Researcher: The target is an RNA-binding protein from unclassified Candidatus Omnitrophota, possibly a single domain of it: MRKQAASIKEVLKDVLKGMSGEKKQKIDRIKEAWLGALEPTASAHAQPVAFKAKRLVVSIDSSAWMYELNLKKPQIHRQLNEKLKKDDIFIKEMVFRIGEV

The starting nanobody, numbered sequentially along its chain, is: QVQLVESGGGLVQAGGSLRLSCAVSGRSFSTIFLGWFRQAPGKEREFVATINLVNGNTLYADSVKGRFTISRDTAKNMVFLQMNSLKIEDTALYYCAVYDYRRKLSVEDPRAWSYWGQGTQVTVSS

In silico complex, binder last:
């Protein structure tokens, strides 16, 4: 009971605050790892938008890209956690949603 | 900050080959995609090729696919563009740049890229 799920709004607020503070934030490290796992054609269509309580939300801008990326979701999830291990970041759950990227 | 320097341009006859180099210096920890663009006189910059420096995946413009190969040497912080079967229409100033994922634009869109080098001229003669 020591960890609570945070709302997406609260996670976005923390990300924006950290970006203005000139320090590299967890979300930026996750975005870089995400980009490193993609084919170049996918980069503008799907991006992490929030990370809180070990839950990563990825926005995807179309149902076609949603379908394509869901097929690779377990692989991408494993690749992210392997890459982010050195940053002491662990993603327990990855959620894909249709939304602006 | 990242600095990019292109080299390897020159004059070559049609059907010939050239290899361009892009040397990357400075802070490159956020450098994931590196790409080549070209600009012919009177035209806008157009996408040529990109490589994901982490996983090696590439994308080529249709006009160069099968003739150009982008590659990397991570130990030397360099990216290369091997250009074979050169055509007169390949004549251009060639630039390398780093993709800025925060702009949320396609890798083929020159507005998505930063840290442009000064360019290296490739001239293909008949």
């Amino acid at each position: 009971m020591r960890k609570q799920a945070a709302s997406i709004k609260e996670v976005l607020k923390d990300v924006l605050k950290g970006m203005s503070g000139e320090k590299k934030q967890k979300i930026d490290r996750i975005k870089e790892a995400w980009l490193g796992a993609l084919e170049p054609t996918a980069s503008a269509h799907a991006q992490p938008v929030a990370f809180k309580a070990k839950r990563l939300v990825v926005s995807i801008d179309s149902s076609a890209w949603m379908y394509e990326l869901n097929l690779k979701k377990p692989q991408i999830h494993r690749q992210l956690n392997e890459k982010l291990k050195k940053d002491d970041i662990f993603i327990k759950e990855m959620v894909f949603r249709i939304g602006e990227v | 900050q990242v600095q990019l320097v292109e080299s390897g341009g020159g004059l070559v006859q049609a059907g010939g080959s050239l290899r361009l180099s892009c040397a990357v210096s400075g802070r490159s920890f956020s450098t994931i995609f590196l790409g080549w663009f070209r600009q012919a006189p009177g035209k806008e910059r157009e996408f040529v090729a990109t490589i994901n420096l982490v996983n090696g995946n590439t994308l080529y413009a249709d006009s160069v696919k099968g003739r150009f190969t982008i590659s990397r040497d991570t130990a030397k912080n360099m990216v290369f563009l091997q250009m074979n079967s050169l055509k007169i229409e390949d004549t251009a100033l060639y630039y390398c740049a780093v993709y800025d994922y925060r702009r949320k634009l396609s890798v083929e869109d020159p507005r998505a890229w930063s840290y442009w080098g000064q360019g290296t001229q490739v001239t293909v003669s008949s």

Modeller: All structures and binding outcomes here are computed predictions, not measurements.

Researcher: Would the Tyr99Leu variant bind better or worse than the starting design, our first reference?

Modeller: Far worse, by prediction. In the binder's CDR3 loop, Tyr99 rests against target Leu35 and Ser43 and hydrogen-bonds to that serine. Leucine has neither the ring nor the hydroxyl, which may be why no reliable binding arrangement emerges.

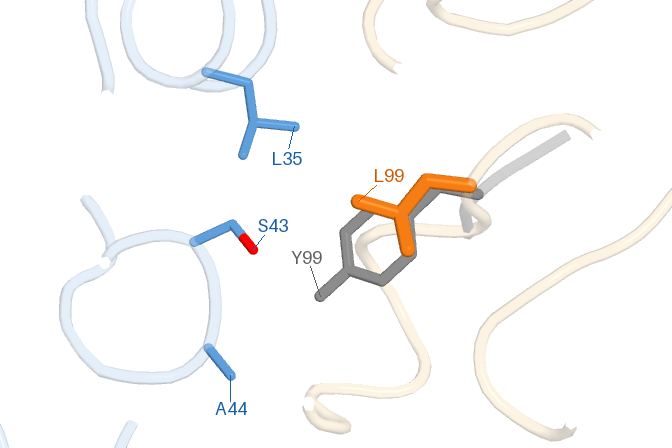
Tyr99Leu, with the old side chain gray, the new one orange, and target Leu35, Ser43 and Ala44 blue. These views use one predicted model apiece and draw its polar contacts as dashes; the description keeps to bonds found in a majority of the models.

Researcher: Is Phe29Ser, in CDR1, a stronger or weaker binder than the reference?

Modeller: Stronger, as modelled, so it becomes the reference. Phe29 only grazes target Glu32, whereas serine hydrogen-bonds to target Arg29 and Glu32, and binder Ser30 now meets Glu32 too. A small polar residue seems to suit this charged stretch of helix.

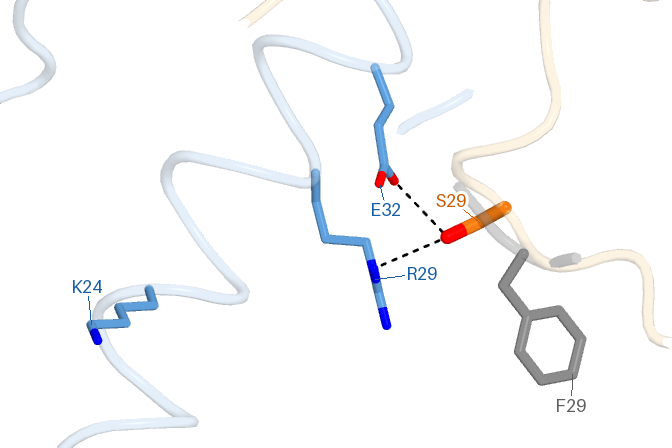
Phe29Ser with target Lys24, Arg29 and Glu32.

Researcher: Should Phe33Leu with Lys104Glu be considered a downgrade?

Modeller: Yes, a large predicted downgrade, with no dependable placement on the target. Phe33 in CDR1 lies against target Leu35, Pro40 and Ser43, while Lys104 in CDR3 touches target Val101 and hydrogen-bonds to its backbone. The smaller side chain, the reversed charge or both could be responsible.

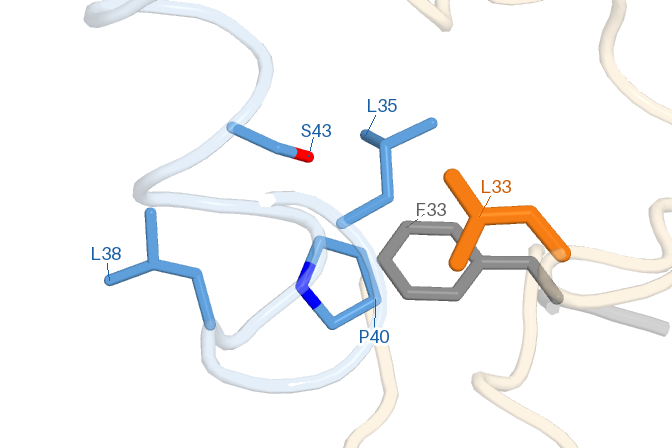
Phe33Leu with target Leu35, Leu38, Pro40 and Ser43.

Researcher: Would Ser30Lys bind better or worse than the reference?

Modeller: Neither; it is predicted to be about the same, so Ser30 stays. Simple contact with target Glu32 becomes a salt bridge, but the lysine also sits near target Arg29. Attraction and repulsion may cancel.

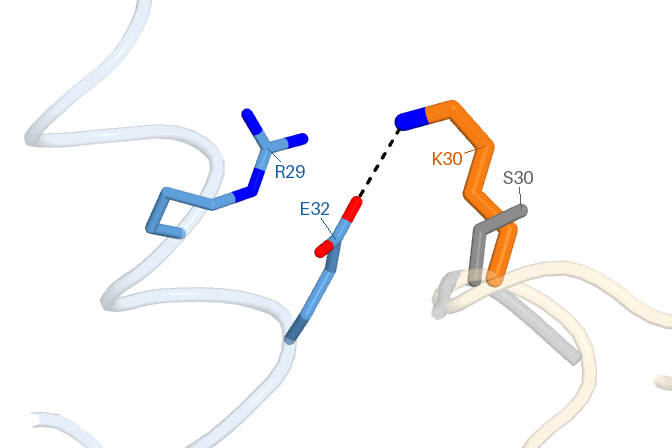
Ser30Lys with target Arg29 and Glu32.

Researcher: Is Asn52Leu with Asn55Glu, both in CDR2, stronger or weaker?

Modeller: Far weaker, by prediction. Asn52 hydrogen-bonds to the target backbone at Leu35, Gly36 and Leu38, and Asn55 at Gly36 and Leu38. Those bonds vanish and the binder shifts, losing CDR1 contacts with target Glu32. Leucine touches target Leu35, glutamate forms a salt bridge with target Lys83, and binder Asn57 picks up target Gly36, but these apparently cannot compensate.

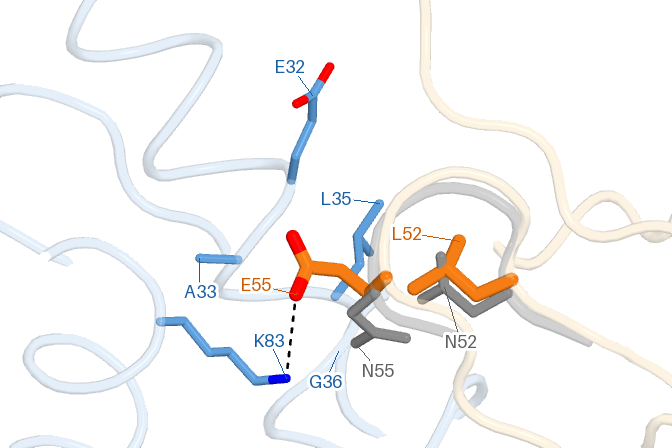
Asn52Leu and Asn55Glu, the old binder overlaid on the new pose, with target Glu32, Leu35, Gly36 and Lys83.

Researcher: Does Asn57Arg with Thr58Lys count as a downgrade?

Modeller: No, essentially a lateral move in the predictions, and neither is kept. Binder Asn57 in CDR2 already touches target Glu39, and arginine adds a salt bridge, perhaps offset by the cost of shedding water. Binder position 58 only brushes target Pro40 either way.

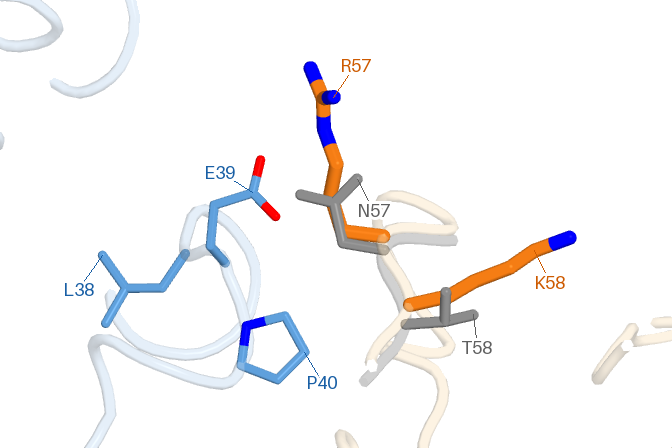
Asn57Arg and Thr58Lys with target Leu38, Glu39 and Pro40.

Researcher: Would Thr58Trp bind better or worse?

Modeller: About the same is expected, leaving the reference unchanged. Despite its bulk, tryptophan reaches target Pro40 as marginally as threonine does, suggesting that this side chain has little surface to engage.

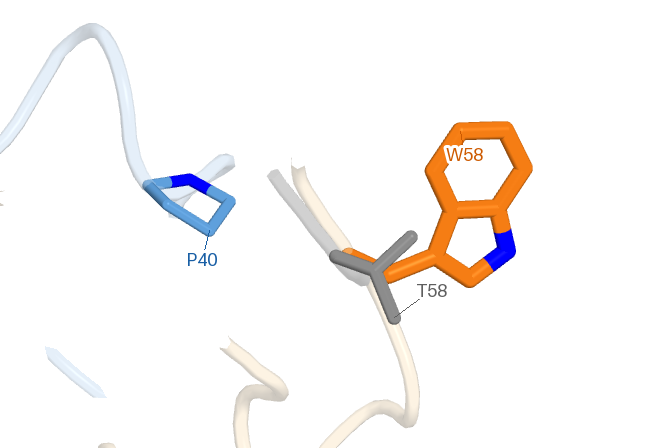
Thr58Trp with target Pro40.

Researcher: Is the Leu59Glu variant stronger or weaker?

Modeller: Much weaker as computed, without a credible bound structure. Leu59 in CDR2 sits against target Pro40 and Thr41. Proline's ring offers a nonpolar surface, probably a poor neighbour for a carboxylate.

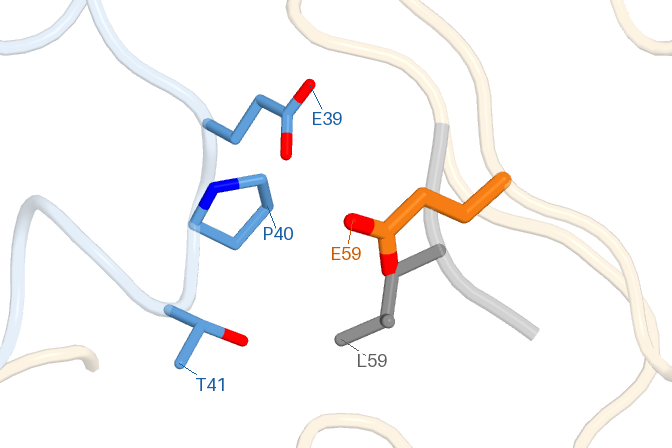
Leu59Glu with target Glu39, Pro40 and Thr41.

Researcher: Is Tyr101Pro with Lys104Glu a downgrade from the reference?

Modeller: Yes, a steep predicted downgrade, and the binder's position becomes uncertain. In the reference, binder Tyr101 leans on target Lys31 and Leu35, and Lys104 bonds to target Val101. Proline removes the aromatic surface and may distort CDR3, but its effect cannot be separated from the charge reversal.

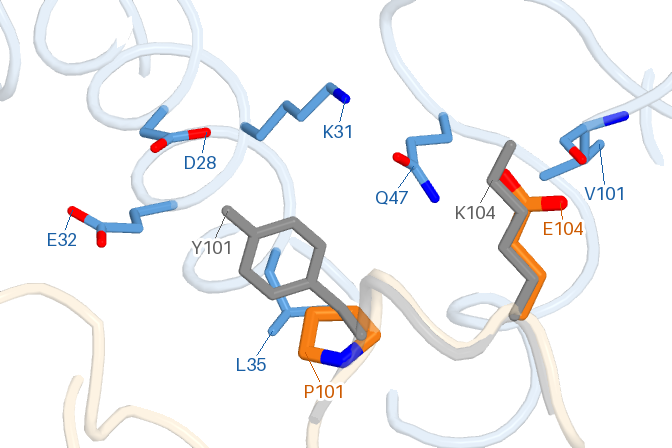
Tyr101Pro and Lys104Glu overlaid on the earlier pose, with target Lys31, Leu35, Gln47 and Val101.

Researcher: Would Ser30His with Phe33Val bind better or worse?

Modeller: Far worse, in a prediction that settles on no clear complex. Ser30 normally contacts target Glu32, and Phe33 spans target Leu35, Pro40 and Ser43. Since binder position 30 tolerates lysine, valine's short reach is a plausible cause, though histidine is not ruled out.

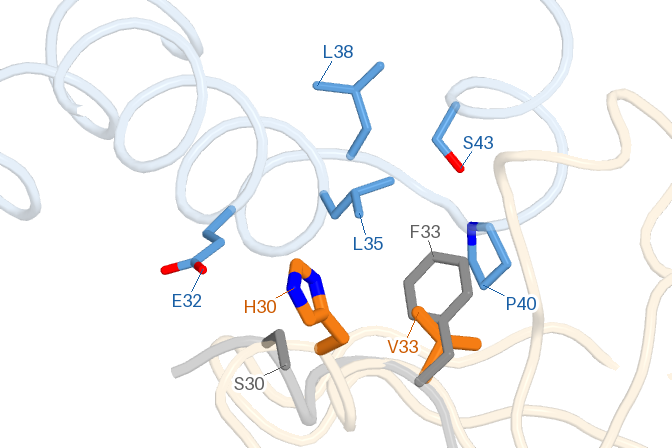
Ser30His and Phe33Val with target Glu32, Leu35, Pro40 and Ser43.

Researcher: Is Leu105Phe, in CDR3, stronger or weaker?

Modeller: Weaker, by prediction. Both side chains only skim target Ala44, so the contacts do not explain the loss.

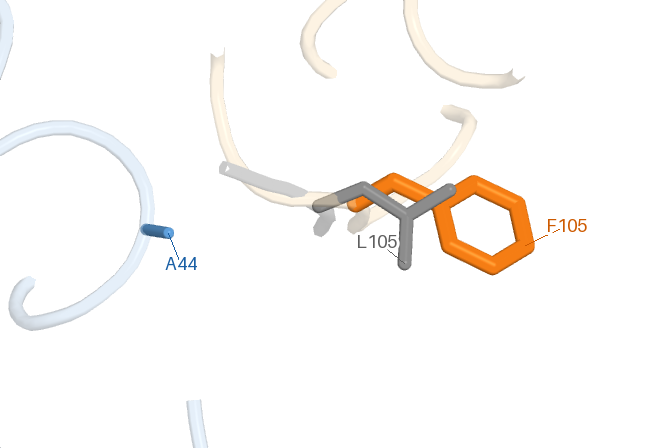
Leu105Phe with target Ala44.

Researcher: Should we regard Ile32Asn as a downgrade?

Modeller: Yes, a large one as modelled, with no trustworthy fit. Binder Ile32 in CDR1 nestles against target Glu32 and Leu35. A polar amide likely cannot replace its hydrophobic contact with that leucine.

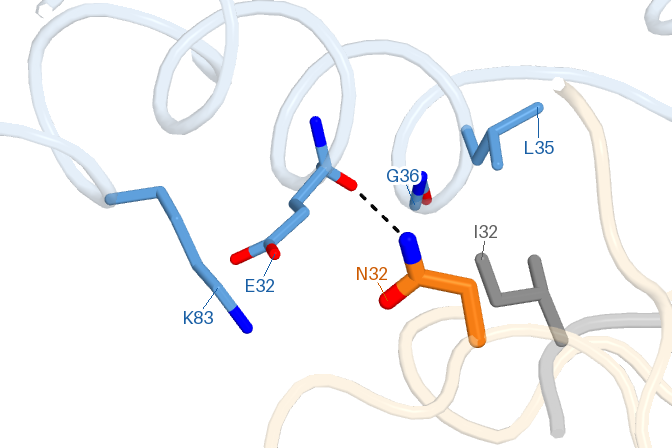
Ile32Asn with target Glu32, Leu35, Gly36 and Lys83.

Researcher: Would Phe33Leu with Ser106Asp bind better or worse?

Modeller: Better, by prediction, and both enter the reference. Ser106 in CDR3 scarcely reaches target Ala44, whereas aspartate hydrogen-bonds to target His45. That may outweigh the losses: Leu33 retains only target Pro40, and binder Asn52, Tyr99 and Lys104 lose hydrogen bonds to target Gly36, Ser43 and Val101, respectively. Neither substitution is isolated, but leucine's acceptance here points toward Lys104Glu as the problem in their earlier pairing.

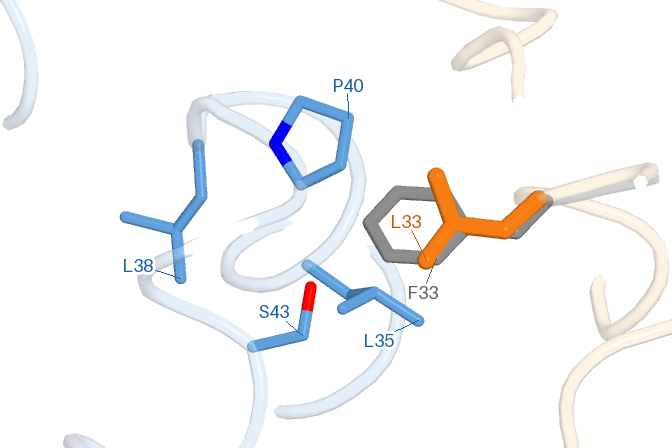
Phe33Leu with target Leu35, Leu38, Pro40 and Ser43.

Researcher: Is Asn57Ser with Thr58Val stronger or weaker?

Modeller: Stronger as computed, and both carry forward. Serine keeps the contact with target Glu39 and adds a hydrogen bond to the backbone of target Leu38, while binder Lys104 regains its bond to target Val101. Valine, like threonine, hardly meets target Pro40, so serine seems the likelier contributor, although the pair changes together.

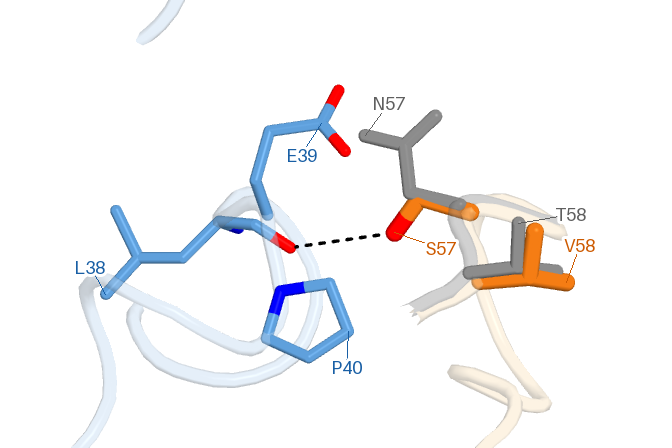
Asn57Ser and Thr58Val with target Leu38, Glu39 and Pro40.

Researcher: Does Val54Ser amount to a downgrade?

Modeller: No, the predicted move is sideways, and Val54 stays. Either CDR2 residue rests on target Gly36, suggesting that this contact does not need a hydrophobic side chain.

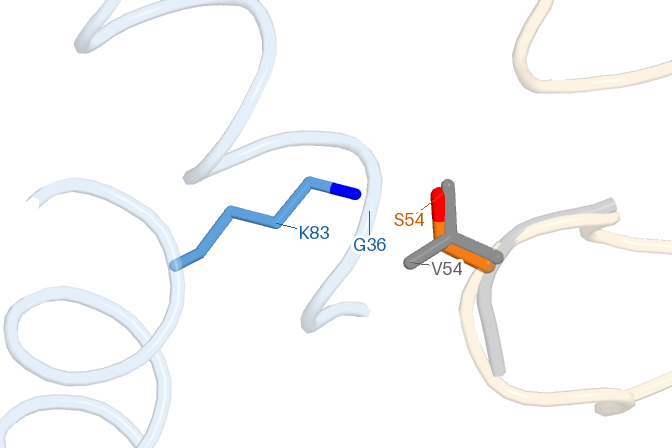
Val54Ser with target Gly36 and Lys83.

Researcher: Would Tyr99Asp with Leu105Ile bind better or worse?

Modeller: Far worse is the prediction, with no convincing bound arrangement. Tyr99 covers target Leu35 and Ser43, while Leu105 is at the fringe near target Ala44. Losing the ring would fit the Tyr99Leu result, but isoleucine could contribute too.

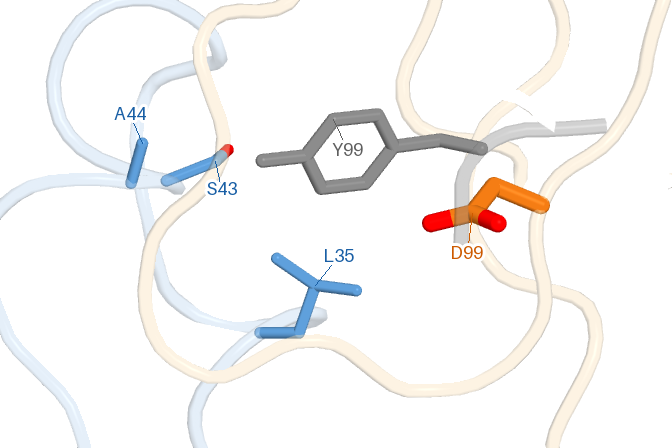
Tyr99Asp overlaid on the earlier pose, with target Leu35, Ser43 and Ala44.

Researcher: Is Asn52Met stronger or weaker than the reference?

Modeller: Far weaker as modelled, and it cannot be placed reliably. In the current reference, Asn52 hydrogen-bonds to the target backbone at Leu35, Gly36 and Leu38. Methionine, like leucine earlier, lacks the amide that probably anchors CDR2 at the end of this target helix.

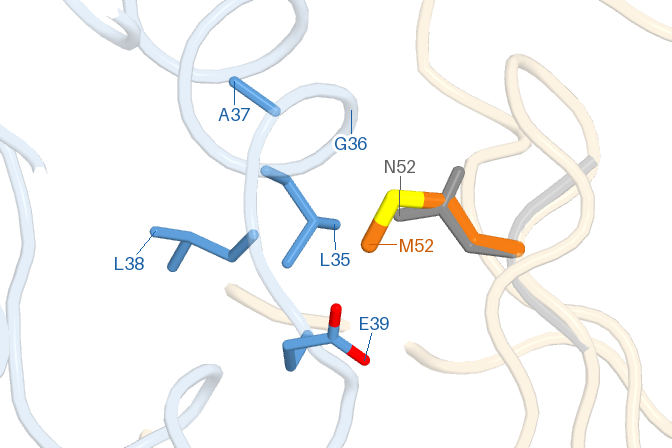
Asn52Met overlaid on the earlier pose, with target Leu35, Gly36 and Leu38.

Researcher: Which design comes out best overall?

Modeller: The one carrying Phe29Ser, Phe33Leu, Asn57Ser, Thr58Val and Ser106Asp. It is predicted to bind far better than the start, with a confidently modelled interface: QVQLVESGGGLVQAGGSLRLSCAVSGRSSSTILLGWFRQAPGKEREFVATINLVNGSVLYADSVKGRFTISRDTAKNMVFLQMNSLKIEDTALYYCAVYDYRRKLDVEDPRAWSYWGQGTQVTVSS

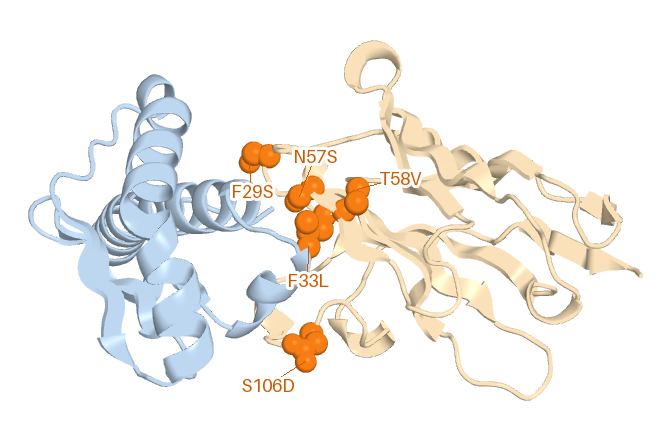
The final complex, with the target pale blue, the binder pale orange and side chains that differ from the start as orange spheres.

Researcher: What does this target want from a binder?

Modeller: The predictions favor nonpolar cover over target Leu35 and Pro40. Single substitutions support hydrophobic Ile32 and Leu59 and aromatic Tyr99 on the binder. Its Leu33, Thr50, Tyr101 and Val107 complete that surface, and phenylalanine also fits at 33.

Around this patch, they favor short polar binder side chains: Asn52, Asn55 and Ser57 for the target backbone between Leu35 and Leu38, Ser29 for target Arg29 and Glu32, and Asp106 for target His45. Evidence for binder positions 55, 57 and 106 comes from paired substitutions, as does the case for keeping Lys104 beside target Val101.

They argue against polar replacements at binder positions 32 and 59, losing the tyrosine at 99, hydrophobic residues at 52, phenylalanine at 105 and probably glutamate at 104. New salt bridges from 30 or 57, and extra bulk at 58, bring no predicted gain.